Researcher: The target is a DUF3617 family protein from Comamonadaceae.

Target sequence: MFDRTTLLAAGTVLATCLGLPTAALAGDVFVCAELKAAVADAQRGFASHKGALNARATPSSPGGAPDKTYLAKKTMAGAKACSVVDVSLDVPKMRVRQTGYSCQFAALSKLDKALRAELTRCVAGEVDDPSDPDDLTIWVERVSSGEGYRGTEVHAQANAVNGLTLWVRQTVCTNKGDGQACEE

Starting minibinder sequence: MSAEELREALLSHPIVKRLLKQPDASYTIEEEENEVILSISNPDGPDYRARVHSDDAGTLILSVYNEDDEAVFSGFLDRDDRFQIKNFEEEVLS

Modelled complex:
């Protein structure tokens, strides 16, 4: 069994060296502190990130628009464009509000392993593991009660045409009366 | 985002597919910059309008309106809108 002592010495040195360089390289795509600030701002409907109403992207409707798009007054470093969208649906059994802050990083076309690792180290949450290699979801919060549902997520999606999009999104569903429309 | 991409996203959505499966349903399409509108005619039921558009960051938003221009669905195309879908299936299509 002393032949296994040689393996321990070699394995320990290699594992230590591999942990540091990968994390440093992944940080070039986004600034983790900016993403964390956006996640925190989700609780306030992105009030710190939300700028003027984007009338060109917001539909006109006689009954009022169910969605509103805003210019982002705060952007993420390296992003080509950022935006805030408010979606509101008010129906007899529930009210749903979904608010999202997103940034597009047009220079990137893949959600590679290093970027996925950096996102999951930056954002504390439950990783949702979809089959699509260019999609990642991190559930920062998911809470259900008799009053309804609240979920907060970070979503990353990449494609060859639009590049990488990072979303921070919060969904709030409120039951009306004694219904259970917001039940998962 | 191109009008073709918005059209594909709109026509492939489960809610839109359900509306188009109604007997003798027909539709027309209006394509504009950053938005596609599908007007759905149903000879044996209510008409609907479905709209998809994108913001400056490439986020896709779907809304569906009844004949009174009231929203009966609104959500993000790229995520699980289970509450909105369940409500649509149970309260709108029922």
């Amino acid at each position: 069994m002393f032949d296994r002592t040689t393996l321990l010495a070699a394995g320990t040195v290699l594992a230590t060296c591999l942990g540091l360089p990968t994390a440093a390289l992944a940080g070039d795509v986004f600034v983790c502190a900016e993403l964390k600030a956006a996640v925190a701002d989700a609780q306030r409907g992105f009030a710190s990130h939300k700028g003027a109403l984007n009338a060109r992207a917001t539909p006109s409707s006689p009954g009022g628009a169910p969605d509103k798009t805003y210019l982002a007054k705060k952007t993420m470093a390296g992003a080509k464009a950022c935006s805030v969208v408010d979606v509101s649906l008010d129906v007899p059994k529930m009210r749903v509000r979904q608010t999202g802050y997103s940034c597009q990083f047009a220079a990137l076309s893949k959600l590679d392993k290093a970027l996925r690792a950096e996102l999951t180290r930056c954002v504390a949450g439950e990783v949702d593991d979809p089959s699509d290699p260019d999609d990642l979801t991190i559930w920062v919060e998911r809470v259900s009660s008799g009053e309804g549902y609240r979920g907060t997520e970070v979503h990353a999606q990449a494609n060859a045409v639009n590049g990488l999009t990072l979303w921070v999104r919060q969904t709030v569903c409120t039951n009306k009366g004694d219904g259970q429309a917001c039940e998962e | 985002m191109s009008a073709e991409e918005l059209r594909e996203a709109l026509l492939s959505h489960p809610i839109v597919k359900r509306l188009l499966k109604q007997p003798d349903a027909s539709y027309t399409i209006e394509e504009e910059e950053n938005e596609v509108i599908l007007s759905i005619s149903n000879p044996d039921g209510p008409d609907y309008r479905a709209r998809v558009h994108s913001d400056d960051a490439g986020t896709l938003i779907l809304s569906v309106y009844n004949e009174d221009d009231e929203a009966v669905f609104s959500g993000f195309l790229d995520r699980d809108d289970r509450f909105q879908i369940k409500n649509f299936e149970e309260e709108v299509l029922s």

Modeller: All structures and binding outcomes here are computed predictions, not measurements.

Researcher: What do the binder edits H53T and A57K do?

Modeller: They are expected to hurt badly, so the starting design remains the current lead. Binder H53, on strand 3, hydrogen-bonds to target D67, and binder loop residue A57 rests against target C82 and S102. The edited binder has no reliable placement. Threonine may be too short for that bond, or lysine too large for alanine's space.

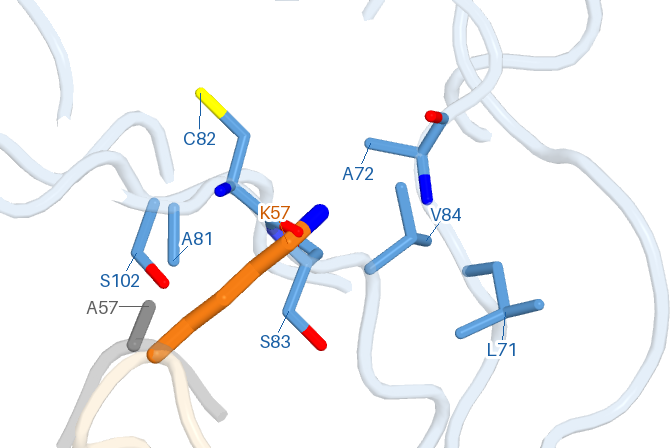
A57K overlaid on the earlier pose, with the old side chain gray, the new one orange, and target residues including C82 and S102 blue. The close-ups each come from a single predicted structure, whose polar contacts are dashed; the text goes by what most predictions agree on, which may be fewer bonds.

Researcher: How about T59L with D78V?

Modeller: That pair should hurt, and is dropped. Binder T59, on strand 4, loses its hydrogen bond to target S102, and the binder's loop residue D78 loses its salt bridge to target R169. Both replacements lie against target W167, but nonpolar contact apparently cannot repay the polar pairings.

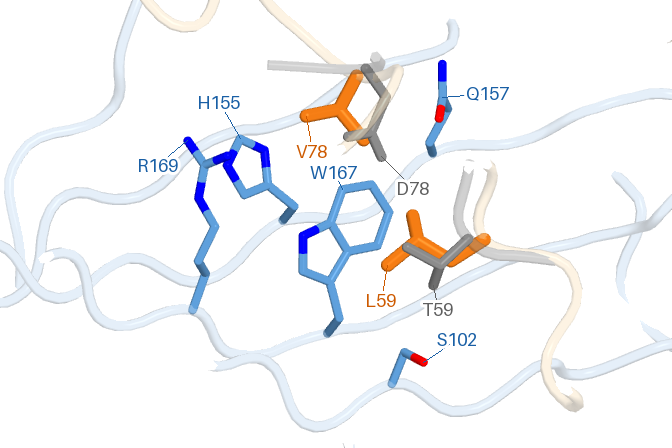
D78V and T59L near target S102, W167 and R169.

Researcher: And E5Q with Y65W?

Modeller: These are expected to help, and the design becomes the current lead. On binder strand 4, tryptophan keeps tyrosine's contact with target P66 and also reaches S61, plausibly because a broader ring covers more of that loop. Binder R51 gains a hydrogen bond to target S61 and a salt bridge to target D67, though binder R79 and Q84 lose some packing. Q5, on binder helix 1, only grazes target V161. Tryptophan seems the likelier contributor, but neither edit appears alone.

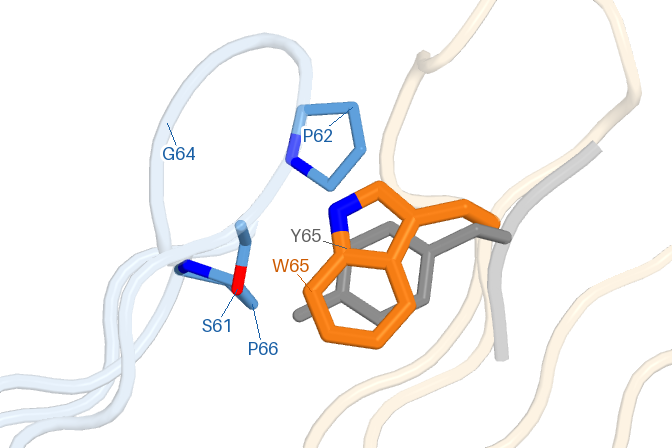
Y65W beside target S61, P62, G64 and P66.

Researcher: What comes of W65R and F73N?

Modeller: Predicted binding is hurt severely, so the current lead stands. Arginine trades the ring's packing for hydrogen bonds to target S61 and the G64 backbone. On binder strand 5, N73 loses phenylalanine's faint touch on target L89. The binder shifts, and its R51 lets go of target S61 and D67. The new bonds seem a poor exchange for the aromatic rings.

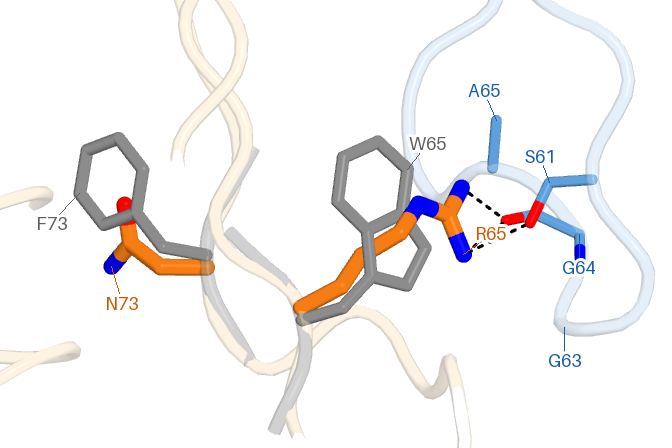
W65R and F73N near target S61 and G64, with the old binder overlaid on the new pose.

Researcher: What about D55E and N87Y?

Modeller: Expect them to hurt a great deal; neither is kept. Binder D55, on strand 3, hydrogen-bonds to target S83 and touches V85, while binder N87, on helix 3, sits against target M94. Both replacements are larger and might crowd the interface, but there is no trustworthy pose to confirm it.

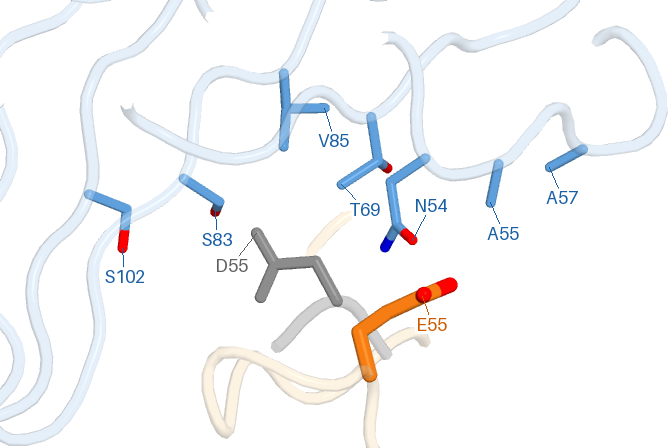
D55E among target T69, S83 and V85.

Researcher: Suppose the edits are E35D and F76H.

Modeller: They are predicted to hurt sharply and are set aside. Binder E35, on strand 2, touches target P59. Binder F76, on strand 5, lies across the target's strands at V85, V87, Q98 and R169. No dependable complex emerges after the edits. Histidine is smaller and more polar, so it probably suits the valines less well, though E35D may contribute.

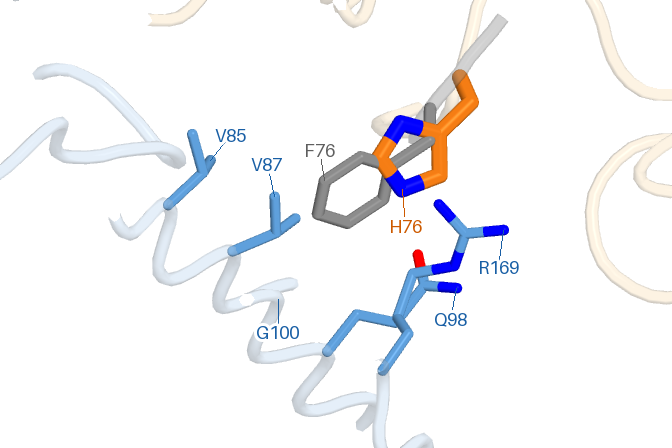
F76H overlaid on the earlier pose, by target V85, V87, Q98 and R169.

Researcher: And D55E paired with F83M?

Modeller: Predicted binding is essentially unchanged, and the current lead stays. Binder E55 preserves the hydrogen bond to target S83. On binder helix 3, F83 occupies a largely hydrophobic target patch of M94, V96, Y149, T171, C173 and C182, and flexible, nonpolar methionine still reaches much of it. Binder K86 also gains a salt bridge to target E183. Tolerance of D55E here casts suspicion on N87Y in the earlier pair.

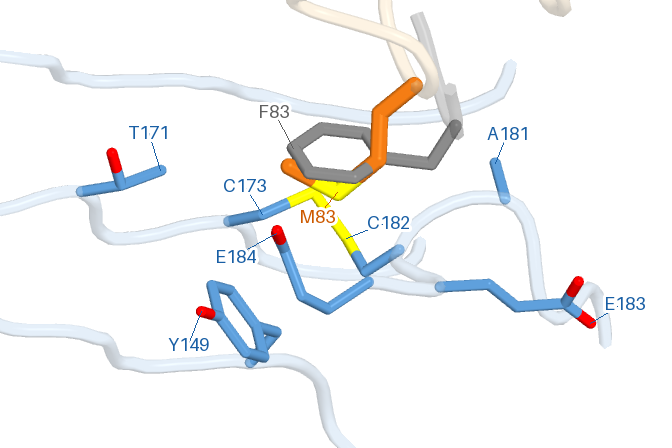
F83M beside target Y149, C173, C182 and E183.

Researcher: How do S54Y and D78I fare?

Modeller: They should hurt heavily, so both are discarded. Binder S54, on strand 3, only brushes target A57, whereas binder D78 pairs with target R169, hydrogen-bonds to H155 and touches W167. The new design cannot be placed with confidence. Isoleucine cannot make those polar bonds, which fits the result involving D78V, and tyrosine's bulk may add trouble.

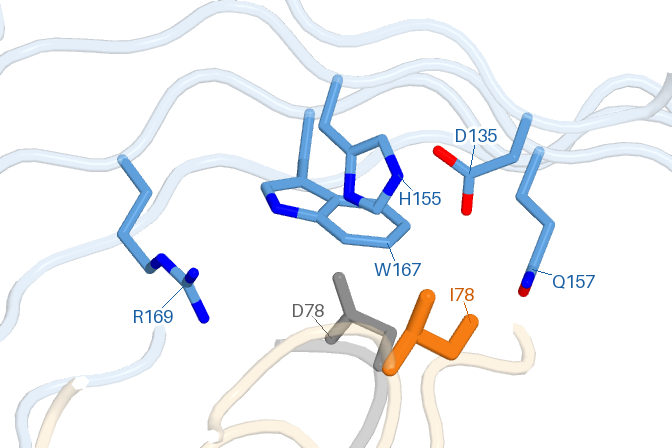
D78I near target H155, W167 and R169.

Researcher: What happens with F76P and F83V?

Modeller: This design is expected to hurt binding greatly and is not adopted. It removes the rings covering target V85 and V87 and the patch around target M94, leaving the pose uncertain. Valine probably lacks reach, and proline, having no backbone amide hydrogen, can disrupt a strand.

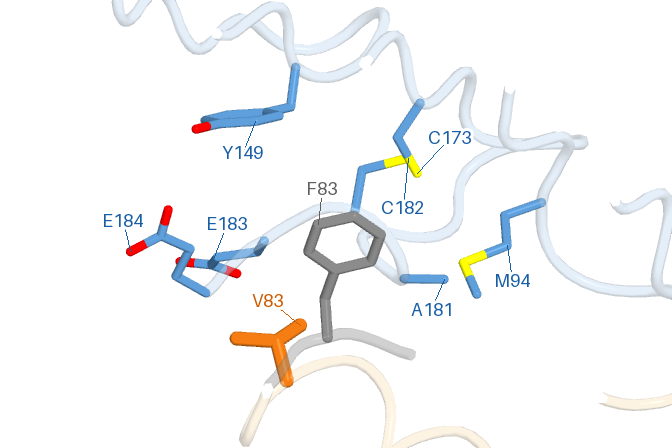
F83V overlaid on the earlier pose, near target M94, Y149 and C173.

Researcher: And F76P with D56E?

Modeller: These too should hurt severely, leaving the current lead in place. Binder loop residue D56 hydrogen-bonds to target N54 and forms a salt bridge with target R56. With no reliable pose, it is unclear whether glutamate could do likewise. It does retain the charge, so the shared F76P is the stronger suspect.

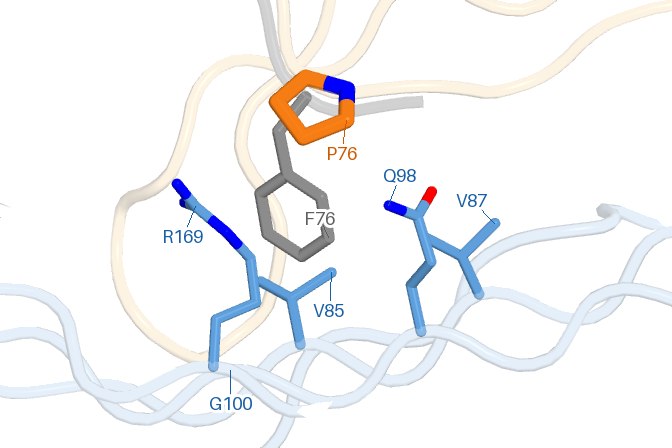
F76P overlaid on the earlier pose, facing target V85, V87 and Q98.

Researcher: What do F73A and F83L give?

Modeller: They hurt by a wide margin in the prediction and are left behind. Binder A73 skims target L89 much as phenylalanine does, but binder L83 has no lasting target contact, and the pose moves. Being hydrophobic may not suffice at position 83, since branched leucine lacks methionine's reach. Removing the ring at 73 could also unsettle the binder itself.

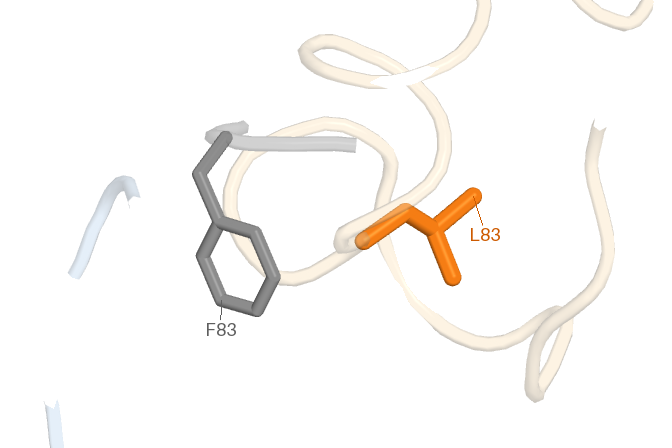
F83L with the old binder overlaid on the new pose and no target residue near enough to draw.

Researcher: How about R51I and F83W?

Modeller: The pair is expected to hurt and is not retained. On binder strand 3, isoleucine loses all of arginine's contacts with target P59, S61 and D67. Binder W83 still covers target M94, V96 and C173, but exchanges Y149 and C182 for E183 and E184. Either the missing polar bonds or the altered ring fit could be responsible.

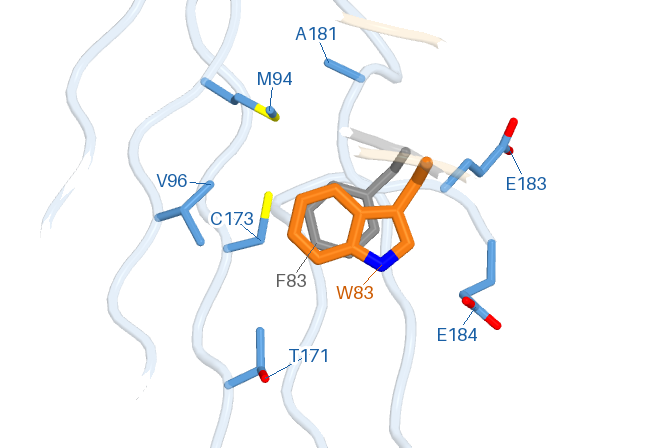
F83W among target M94, V96, C173 and E184.

Researcher: And F83Y with N87P?

Modeller: They are likely to hurt as well, so the current lead holds. Binder Y83 hydrogen-bonds to target Q98 and touches T171, but leaves the rest of the patch, perhaps because its hydroxyl needs a polar partner. Binder P87 keeps target M94 and adds A181, yet proline may distort helix 3.

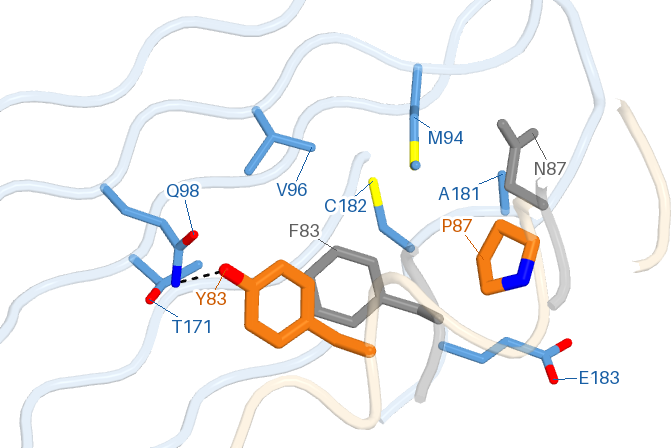
F83Y and N87P near target M94, Q98, T171 and A181.

Researcher: What follows from D56S and F73I?

Modeller: Modelled binding is hurt, and neither edit carries forward. Binder S56 gives up the bonds to target N54 and R56 for glancing contacts around target C82 and S83. Binder I73 remains at the fringe of target L89. The lost charge is a plausible cause, although F73I cannot be excluded.

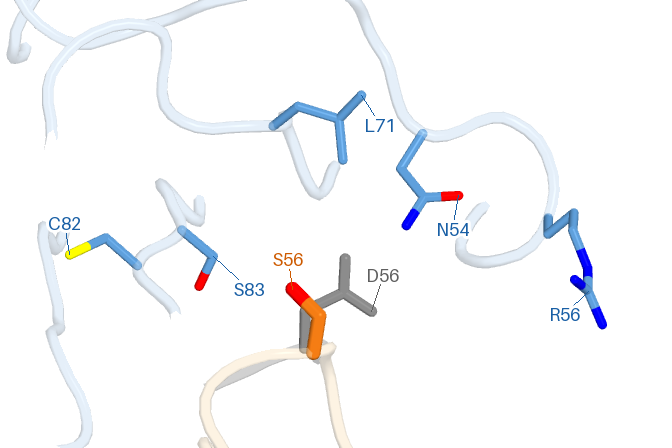
D56S near target N54, R56, C82 and S83.

Researcher: What about S74A and R79N?

Modeller: Together they are expected to help, making this design the current lead. On binder strand 5, alanine keeps serine's contact with target P66 and adds L89, nonpolar neighbours that suit a methyl group. Binder Q84 regains target L89 too. Binder loop residue R79 has a salt bridge to target E153 but lies near the target's positive R169, and neutral asparagine only grazes both. Relief from repulsion may outweigh the lost bridge, though the two edits' effects cannot be separated.

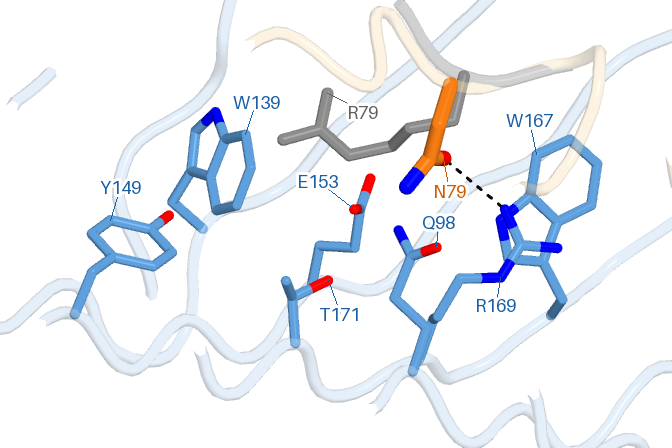
R79N near target W139, E153 and R169.

Researcher: Which design is best overall?

Modeller: The one carrying E5Q, Y65W, S74A and R79N, which is predicted to bind far better than the start.

Final sequence: MSAEQLREALLSHPIVKRLLKQPDASYTIEEEENEVILSISNPDGPDYRARVHSDDAGTLILSVWNEDDEAVFAGFLDNDDRFQIKNFEEEVLS

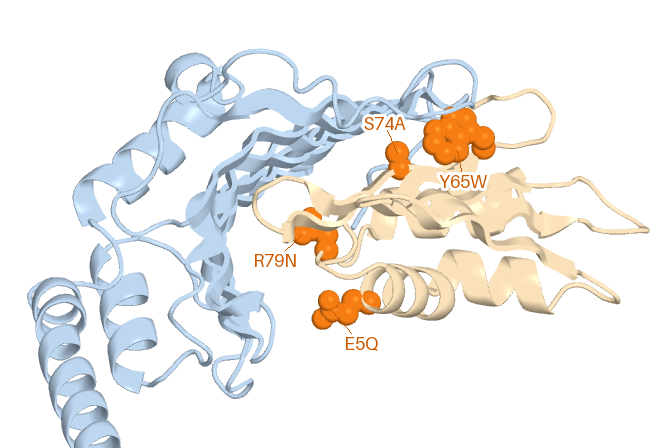
The whole final complex, target pale blue and binder pale orange, with E5Q, Y65W, S74A and R79N as orange spheres.

Researcher: What does this target want from a binder?

Modeller: The predictions favor nonpolar side chains at three sites: binder F76 over target V85 and V87, binder F83 against target M94, Y149 and C173, and binder W65 and A74 around target P66. Methionine appears tolerable at binder position 83.

They also favor matched polar partners nearby: binder D78 with target R169, binder H53 with target D67, binder T59 with target S102, and an acid at binder position 55 with target S83. The binder's R51 and D56 seem worth keeping, as does a neutral residue at 79.

Because the edits come in pairs, single-position lessons remain inferences. Still, the predictions argue against making binder position 78 hydrophobic, replacing F73 or F76, putting bulky residues at 54, 57 or 87, and placing proline in the interface strand or helix. At 83, designs with valine, leucine, tyrosine or tryptophan all fare worse, so shape appears to matter alongside hydrophobicity.